# Mutating an antibody Fv against a Nonlabens glutaredoxin domain-containing protein

The target is a glutaredoxin domain-containing protein from Nonlabens: MKSLFVLLFLFTRALAFSQTETSTQQETQLIVYGIDDCHYCHDSRALLDKNKVEYTFYDVDTNVAKRKEMIEGLKAASIDLKNLNMPVIKKSGRYLINDGDFDQFLEKLIPFTKDHVSKS

The starting Fv, numbered sequentially along each chain: VH: QVQLQESGPGLVKPSETLSLTCTVSGYSLDKISLLGWIRQPPGKGLEWIGSIFDGVVADYNPSLKTRVTISVDTSKNQFSLKLSSVTAADTAVYYCARERVIFGGSQLRELNVFDIWGQGTMVTVSS VL: QSALTQPPSASGSPGQSVTISCTGTSSDVGLLSDVSWYQQHPGKAPKLMIYEVSKRPSGVPDRFSGSKSGNTASLTVSGLQAEDEADYYCSSSASSTMTVFGGGTKLTVL

Predicted starting complex, target first:
């Protein structure tokens, strides 16, 4: 049980810890997928900011990896992409989408952010 | 101009895997894409095989779903079809095609129409 | 068996109009809301002629038109020309995860 084994164990624990923290944060984190020049996205972020809601914004026009993540998640959730408007809001594997009635979307936004995964 | 070109073996033995590649030029597959494969047996109609959205979500014809895989290689600007356990019934002209997607402003919309087609490649399944 | 039914053949003389039908098997909901039409000459790839029931892509002449009534979509080719002799396929989204083609119609220009 020499220095090499100690370093290997520390390395493997750090990797496992990093994966666990990343996974947990993504499940509880509010994510806003949008486009930087999108008026709906600006208004949505302004409402979140006004209500002091923490979120992470991804520009899916410039961030290829996050665009693919959004598409994969929406398809896995059986959300139709025939007429999808930005932004797309994600929390705890659930989505709030803009289906063309943006006033109604904004009315649902803050209530949607208060939902979270709880122990059952 | 966006162009699609199929490539792969013209002859495949029964029970083996049919493997085709579509090379895309004039459009980067790093950008959003919806890409499909369609086949046509000699003297018969068109049959949709499957489509892949942005390289990450594939949908397949239920009649082929257990035997088909579609994938994208963005580094080569190509997408591919693998059809396993082939029989003579899989003899057809195989087309790759682009489905139209609108992405801009506030909108992402798939139209489920094939607006650009490859030339087609004949694949014969024979012993 | 296709969920979209087309007549196997249609014909007309030069200058006439011909209509090709595409009928859903169960309902006019879902199968016909996003109908497209393709033209295919022998030995060639299909070419998109009509999308979203009635819209023409750039470069398709306006003598090609599309419509829908009930569970039947129609492609009308007016002012028939010899080069319109081809196979014609309708297509629709059968669901959010499936595309279907009609069986095809061979159009003959007499």
């Amino acid at each position: 049980m020499k220095s090499l084994f100690v370093l290997l164990f520390l390395f493997t624990r750090a990797l496992a810890f990093s994966q666990t923290e990343t996974s947990t944060q993504q499940e509880t984190q509010l994510i806003v997928y949008g486009i930087d020049d999108c008026h709906y996205c600006h208004d949505s972020r302004a409402l979140l900011d006004k209500n002091k809601v923490e979120y992470t914004f991804y520009d899916v026009d410039t961030n290829v990896a996050k665009r693919k993540e959004m598409i994969e998640g929406l398809k896995a959730a059986s959300i139709d992409l025939k007429n999808l408007n930005m932004p797309v809001i994600k929390k705890s594997g659930r989505y709030l989408i803009n289906d063309g009635d943006f006033d109604q979307f904004l009315e649902k936004l803050i209530p949607f952010t208060k939902d979270h995964v709880s122990k059952s | 101009q966006v162009q699609l070109q199929e490539s792969g073996p013209g002859l495949v033995k029964p029970s083996e895997t049919l493997s085709l590649t579509c090379t895309v030029s004039g459009y980067s597959l790093d950008k959003i894409s919806l890409l499909g494969w369609i086949r046509q047996p000699p003297g018969k109609g068109l049959e949709w095989i499957g489509s892949i959205f942005d390289g990450v979500v594939a949908d397949y014809n239920p009649s082929l779903k257990t035997r088909v895989t579609i994938s994208v290689d963005t580094s080569k600007n190509q997408f591919s079809l693998k059809l396993s356990s082939v029989t003579a019934a899989d003899t057809a002209v195989y087309y790759c095609a682009r489905e139209r997607v609108i992405f801009g402003g506030s909108q992402l919309r798939e139209l489920n129409v094939f607006d650009i087609w490859g030339q087609g490649t004949m694949v014969t399944v024979s012993s | 068996q296709s969920a979209l039914t087309q007549p196997p053949s249609a014909s007309g003389s030069p200058g006439q109009s011909v209509t090709i039908s595409c009928t859903g098997t169960s309902s006019d909901v879902g199968l016909l809301s996003d109908v497209s039409w393709y033209q295919q000459h022998p030995g060639k790839a299909p070419k998109l002629m009509i999308y979203e029931v009635s819209k023409r892509p750039s470069g398709v002449p306006d003598r090609f038109s599309g419509s829908k009534s009930g569970n039947t979509a129609s492609l009308t080719v007016s002012g028939l020309q010899a080069e319109d002799e081809a196979d014609y396929y309708c297509s629709s989204s059968a669901s959010s995860t499936m595309t279907v083609f009609g069986g095809g119609t061979k159009l003959t220009v007499l």

All structures and binding changes here are computed, not measured.

## Trial 1: VH Val56 to Thr, VH Leu108 to Lys

VH Val56 rests against the target's Lys68 and Glu72, while VH Leu108 meets target Leu84 through both side chain and backbone. For this variant, predicted binding strength shrinks sharply. No reliable pose emerges, but both mutations put polar groups where hydrocarbon was packing, which may be the cost.

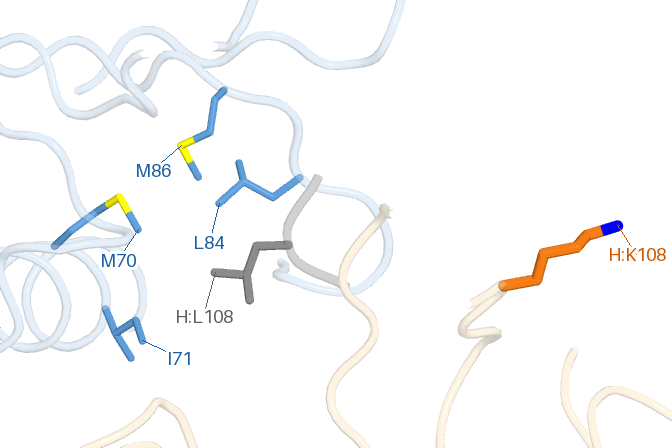
VH Leu108 to Lys overlaid on the earlier pose near target Met70, Ile71, Leu84 and Met86, with the old side chain gray, the new orange and the target blue. Each close-up shows one of several predicted models, with close polar atoms joined by dashes; some don't hold up in repeat predictions, and the text doesn't count them.

## Trial 2: VH Phe103 to Leu, VH Gly105 to Pro

In CDR-H3, Phe103 lies against target Ile35, Val60, Asp61 and Arg67, and Gly105 grazes target Ile35 and Cys38. The variant is expected to gain affinity and becomes the current lead.

VH Leu103 keeps those partners except Arg67, and VH Pro105 also brushes target Met86. Target Lys75 trades its salt bridge with VH Glu110 for one with VH Asp59, and VH Gln107 gains a hydrogen bond to target Asn85. Proline may stiffen the loop usefully, though either mutation could be responsible.

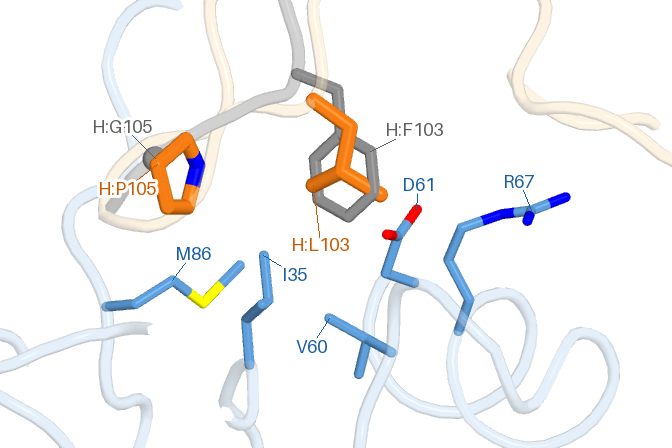
VH Phe103 to Leu and Gly105 to Pro, with target Ile35, Val60, Asp61, Arg67 and Met86.

## Trial 3: VH Asp59 to Gly, VL Ser93 to Gly

VH Asp59 holds that new salt bridge, and VL Ser93 only skims target Lys82. The pair is modelled as strongly affinity-reducing. The pose is uncertain, but losing the charge pair and loosening the backbone are plausible causes.

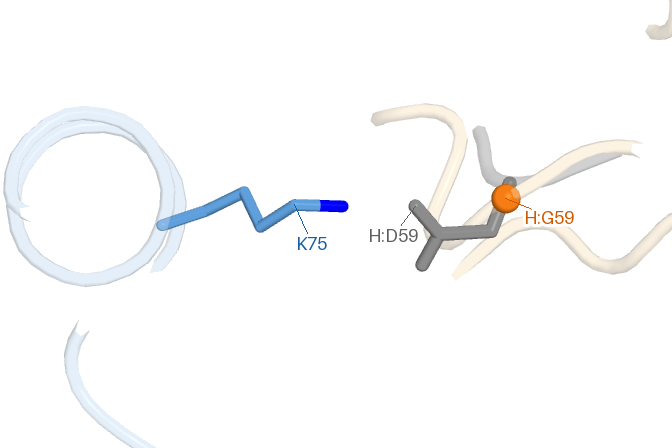
VH Asp59 to Gly overlaid on the earlier pose, with target Lys75.

## Trial 4: VH Ile32 to Thr, VH Gly104 to Tyr

VH Ile32 leans on target Arg67, and VH Gly104 just reaches target Ile35. The variant behaves as a badly compromised binder in the prediction, with no dependable pose. Threonine offers less nonpolar surface, and tyrosine may be too bulky for the loop.

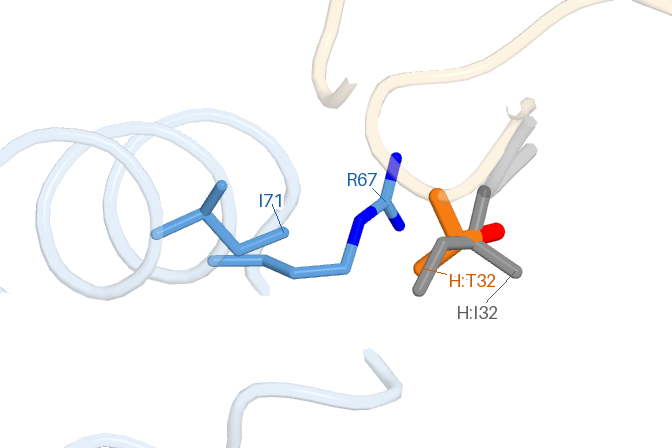
VH Ile32 to Thr overlaid on the earlier pose, with target Arg67 and Ile71.

## Trial 5: VH Asn112 to Phe, VL Asp34 to Asn

Both sit by target Lys82, VH Asn112 in glancing contact and VL Asp34 in a salt bridge. Computed binding weakens. VH Phe112 packs against the lysine, but VL Asn34 hardly reaches it, so the added packing probably cannot repay the lost charge pair.

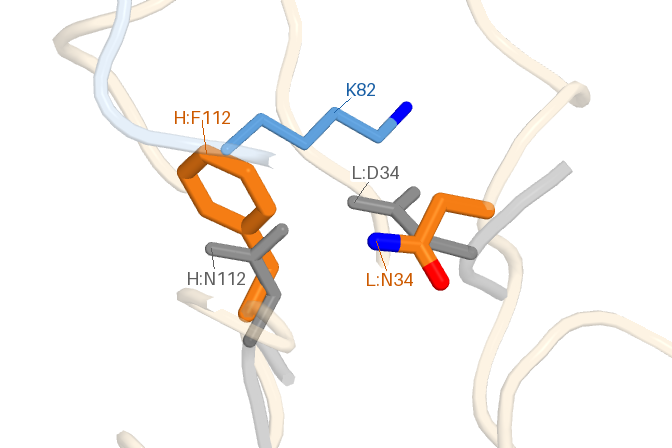
VH Asn112 to Phe and VL Asp34 to Asn, with target Lys82.

## Trial 6: VH Leu103 to Val, VH Asn112 to Gln

VH Leu103 covers target Ile35, Val60 and Asp61, and VH Asn112 grazes target Lys82. The variant is predicted to lose much of its affinity. VH Gln112 still only grazes the lysine, while VH Val103 makes no stable contact, suggesting that valine is too short.

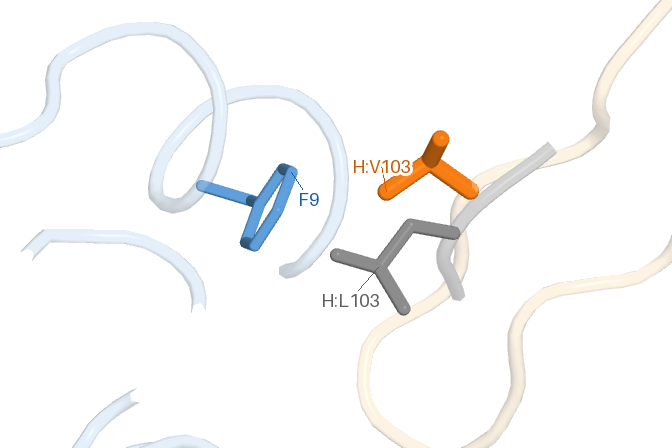
VH Leu103 to Val, with the old binder overlaid on the new pose and target Phe9 drawn.

## Trial 7: VH Phe53 to Leu, VL Gly30 to Lys

VH Phe53 sits on target Ile71 and Leu81, while VL Gly30 has no consistent contact. The mutations are computed to enhance affinity, and this becomes the current lead.

VH Leu53 keeps both partners, and VL Lys30 makes no lasting contact. Nearby, VH Asp54 adds packing on target Arg67, and VH Val56 on target Ile71 and Glu72. The smaller leucine may let CDR-H2 settle against this helix, although its effect is not isolated.

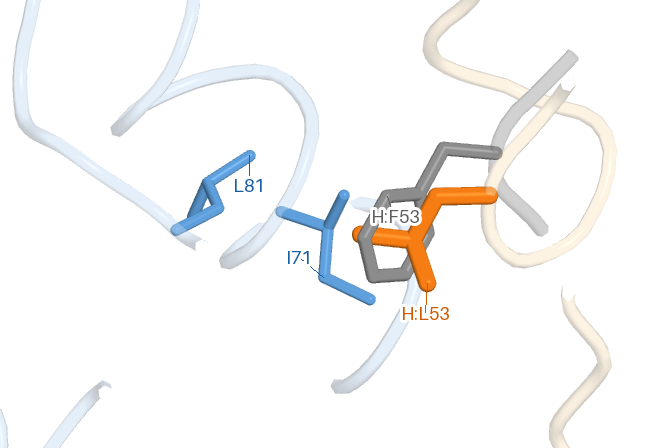
VH Phe53 to Leu, with target Ile71 and Leu81.

## Trial 8: VH Val56 to Thr, VH Leu103 to Asn

VH Val56 now spans target Lys68, Ile71 and Glu72, and VH Leu103 still covers target Ile35, Val60 and Asp61. The variant is modelled as a far poorer binder. VH Thr56 loses Ile71, VH Asn103 slips out of steady contact, and VH Asp54 loses its salt bridge to Lys68. Both sites seem ill-suited to small polar groups.

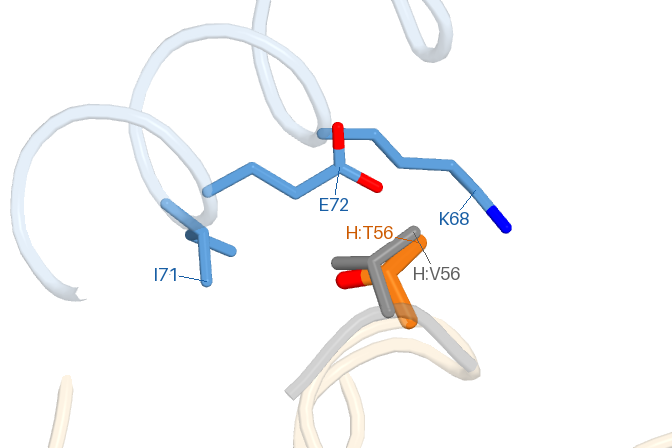
VH Val56 to Thr, with target Lys68, Ile71 and Glu72.

## Trial 9: VH Ile32 to Val, VH Val56 to Ile

VH Ile32 contacts target Arg67, and VH Val56 lies along the same helix. Predicted binding strength drops steeply. Both replacements keep their partners, and only a hydrogen bond from VH Arg109 to target Asn83 disappears. The contacts do not explain so large a loss.

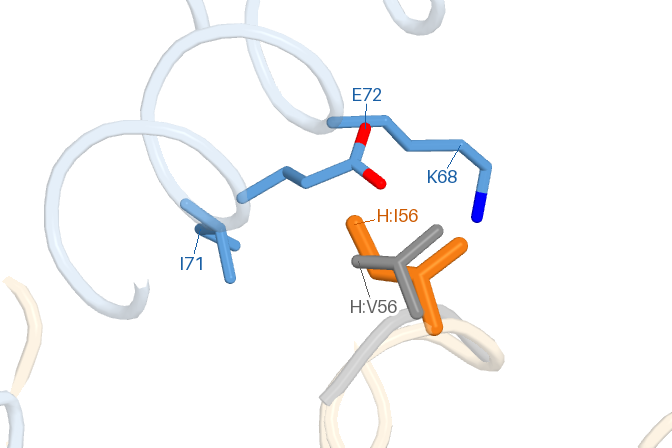
VH Val56 to Ile, with target Lys68, Ile71 and Glu72.

## Trial 10: VH Leu53 to Phe, VH Asp59 to Phe

VH Leu53 touches target Ile71 and Leu81, and VH Asp59 pairs with target Lys75. The variant is expected to lose affinity. VH Phe53 keeps the same partners, and VH Phe59 lies against the lysine without offsetting its charge. Together with trial 3, this suggests Lys75 prefers an acidic partner.

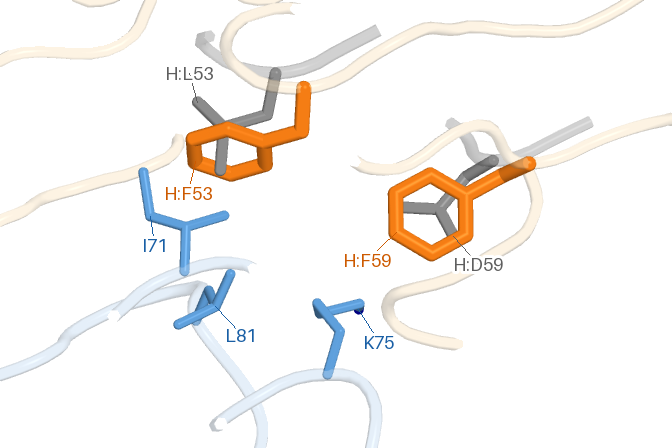
VH Leu53 to Phe and Asp59 to Phe, with target Ile71, Lys75 and Leu81.

## Trial 11: VH Asp54 to Glu, VH Leu103 to Tyr

VH Asp54 forms salt bridges with target Arg67 and Lys68, and VH Leu103 occupies the target's Ile35 patch. The pair is computed to reduce affinity greatly.

VH Glu54 keeps Arg67 but loses Lys68. VH Tyr103 hydrogen-bonds to the backbone of target Val60 and Asp61, yet VH Gln107 loses its bond to target Asn85. The longer side chains may push both loops out of position.

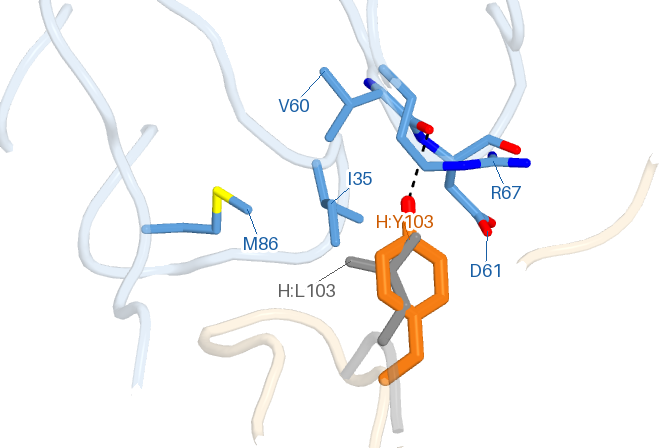
VH Leu103 to Tyr, with target Ile35, Val60, Asp61, Arg67 and Met86.

## Trial 12: VH Asp30 to Gly, VH Asp54 to Asn

VH Asp30 makes a backbone hydrogen bond with target Arg67, and VH Asp54 bridges that arginine and Lys68. The variant comes out as a much weaker binder in the model, without a trustworthy pose. Removing two acids beside this basic patch is a likely cause.

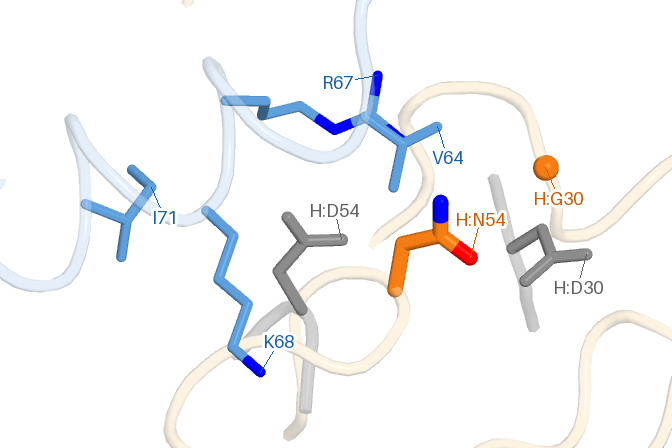
VH Asp54 to Asn and Asp30 to Gly, with target Val64, Arg67, Lys68 and Ile71.

## Trial 13: VH Asp30 to Thr, VH Lys31 to Arg

VH Asp30 has its backbone bond to target Arg67, which VH Lys31 only brushes. Predicted binding strength holds about level, and the current lead stays. Both contacts survive. The charge on VH Asp30 therefore looks dispensable, pointing to Asn54 or glycine's flexibility in trial 12.

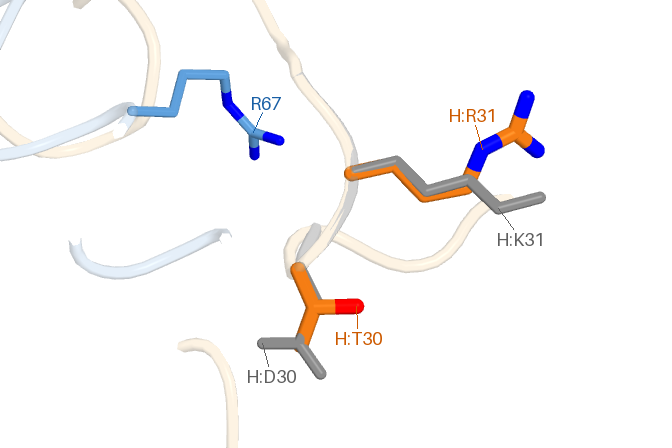
VH Asp30 to Thr and Lys31 to Arg, with target Arg67.

## Trial 14: VH Gly104 to Thr, VH Glu110 to Ile

VH Gly104 skims target Ile35, while VH Glu110 packs against target Lys82 and shares a backbone hydrogen bond with it. The variant is predicted to gain affinity and becomes the current lead.

VH Thr104 still only skims Ile35. VH Ile110 keeps the backbone bond, adds another to Lys82 and reaches target Leu81, which VH Leu53 releases. VH Pro105 gains packing on target Asp37, while VH Leu103 loses Val60. With the glutamate's salt bridge already gone, a hydrophobe probably suits this spot better, though the threonine may contribute.

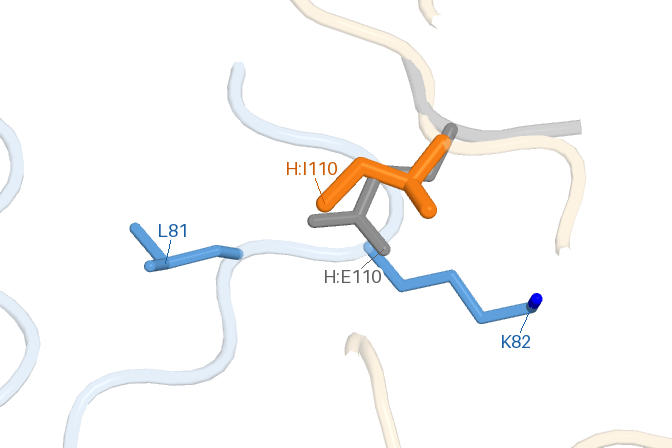
VH Glu110 to Ile, with target Leu81 and Lys82.

## The resulting design

The best design combines the mutations from trials 2, 7 and 14. It has a confidently modelled interface and is predicted to bind far better than the start: VH: QVQLQESGPGLVKPSETLSLTCTVSGYSLDKISLLGWIRQPPGKGLEWIGSILDGVVADYNPSLKTRVTISVDTSKNQFSLKLSSVTAADTAVYYCARERVILTPSQLRILNVFDIWGQGTMVTVSS VL: QSALTQPPSASGSPGQSVTISCTGTSSDVKLLSDVSWYQQHPGKAPKLMIYEVSKRPSGVPDRFSGSKSGNTASLTVSGLQAEDEADYYCSSSASSTMTVFGGGTKLTVL

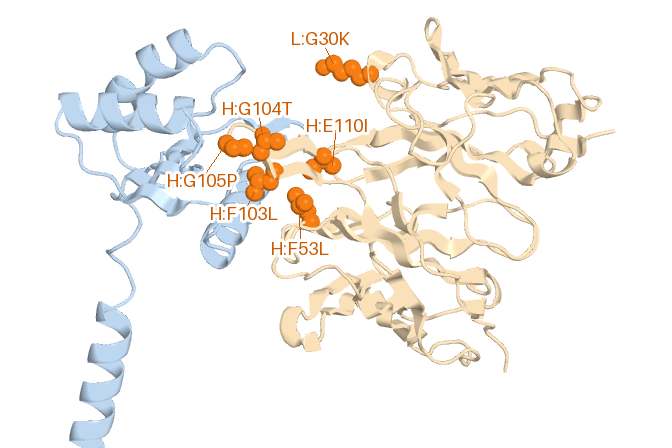
The whole final complex, with the target pale blue, the binder pale orange and side chains that differ from the start as orange spheres.

## What this target wants

Since mutations came in pairs, these preferences are inferences. The predictions favor acids facing the target's basic residues: VH Asp54 for Arg67 and Lys68, VH Asp59 for Lys75, and VL Asp34 for Lys82.

They also favor closely sized aliphatic side chains: VH Ile32 on target Arg67, VH Leu53 and Val56 around target Ile71, VH Leu103 on target Ile35, and VH Ile110 on target Leu81 and Lys82. CDR-H3 does best with Thr104 and Pro105, while VH Ser106 and Leu108 make backbone bonds to target Met86 and Leu84.

The predictions argue against neutralizing those acids, lengthening VH Asp54, or making the packing residues polar. Even conservative swaps at VH 32, 56 and 103 appear in much weaker predicted binders, whereas VH 30 and 31 tolerate threonine and arginine.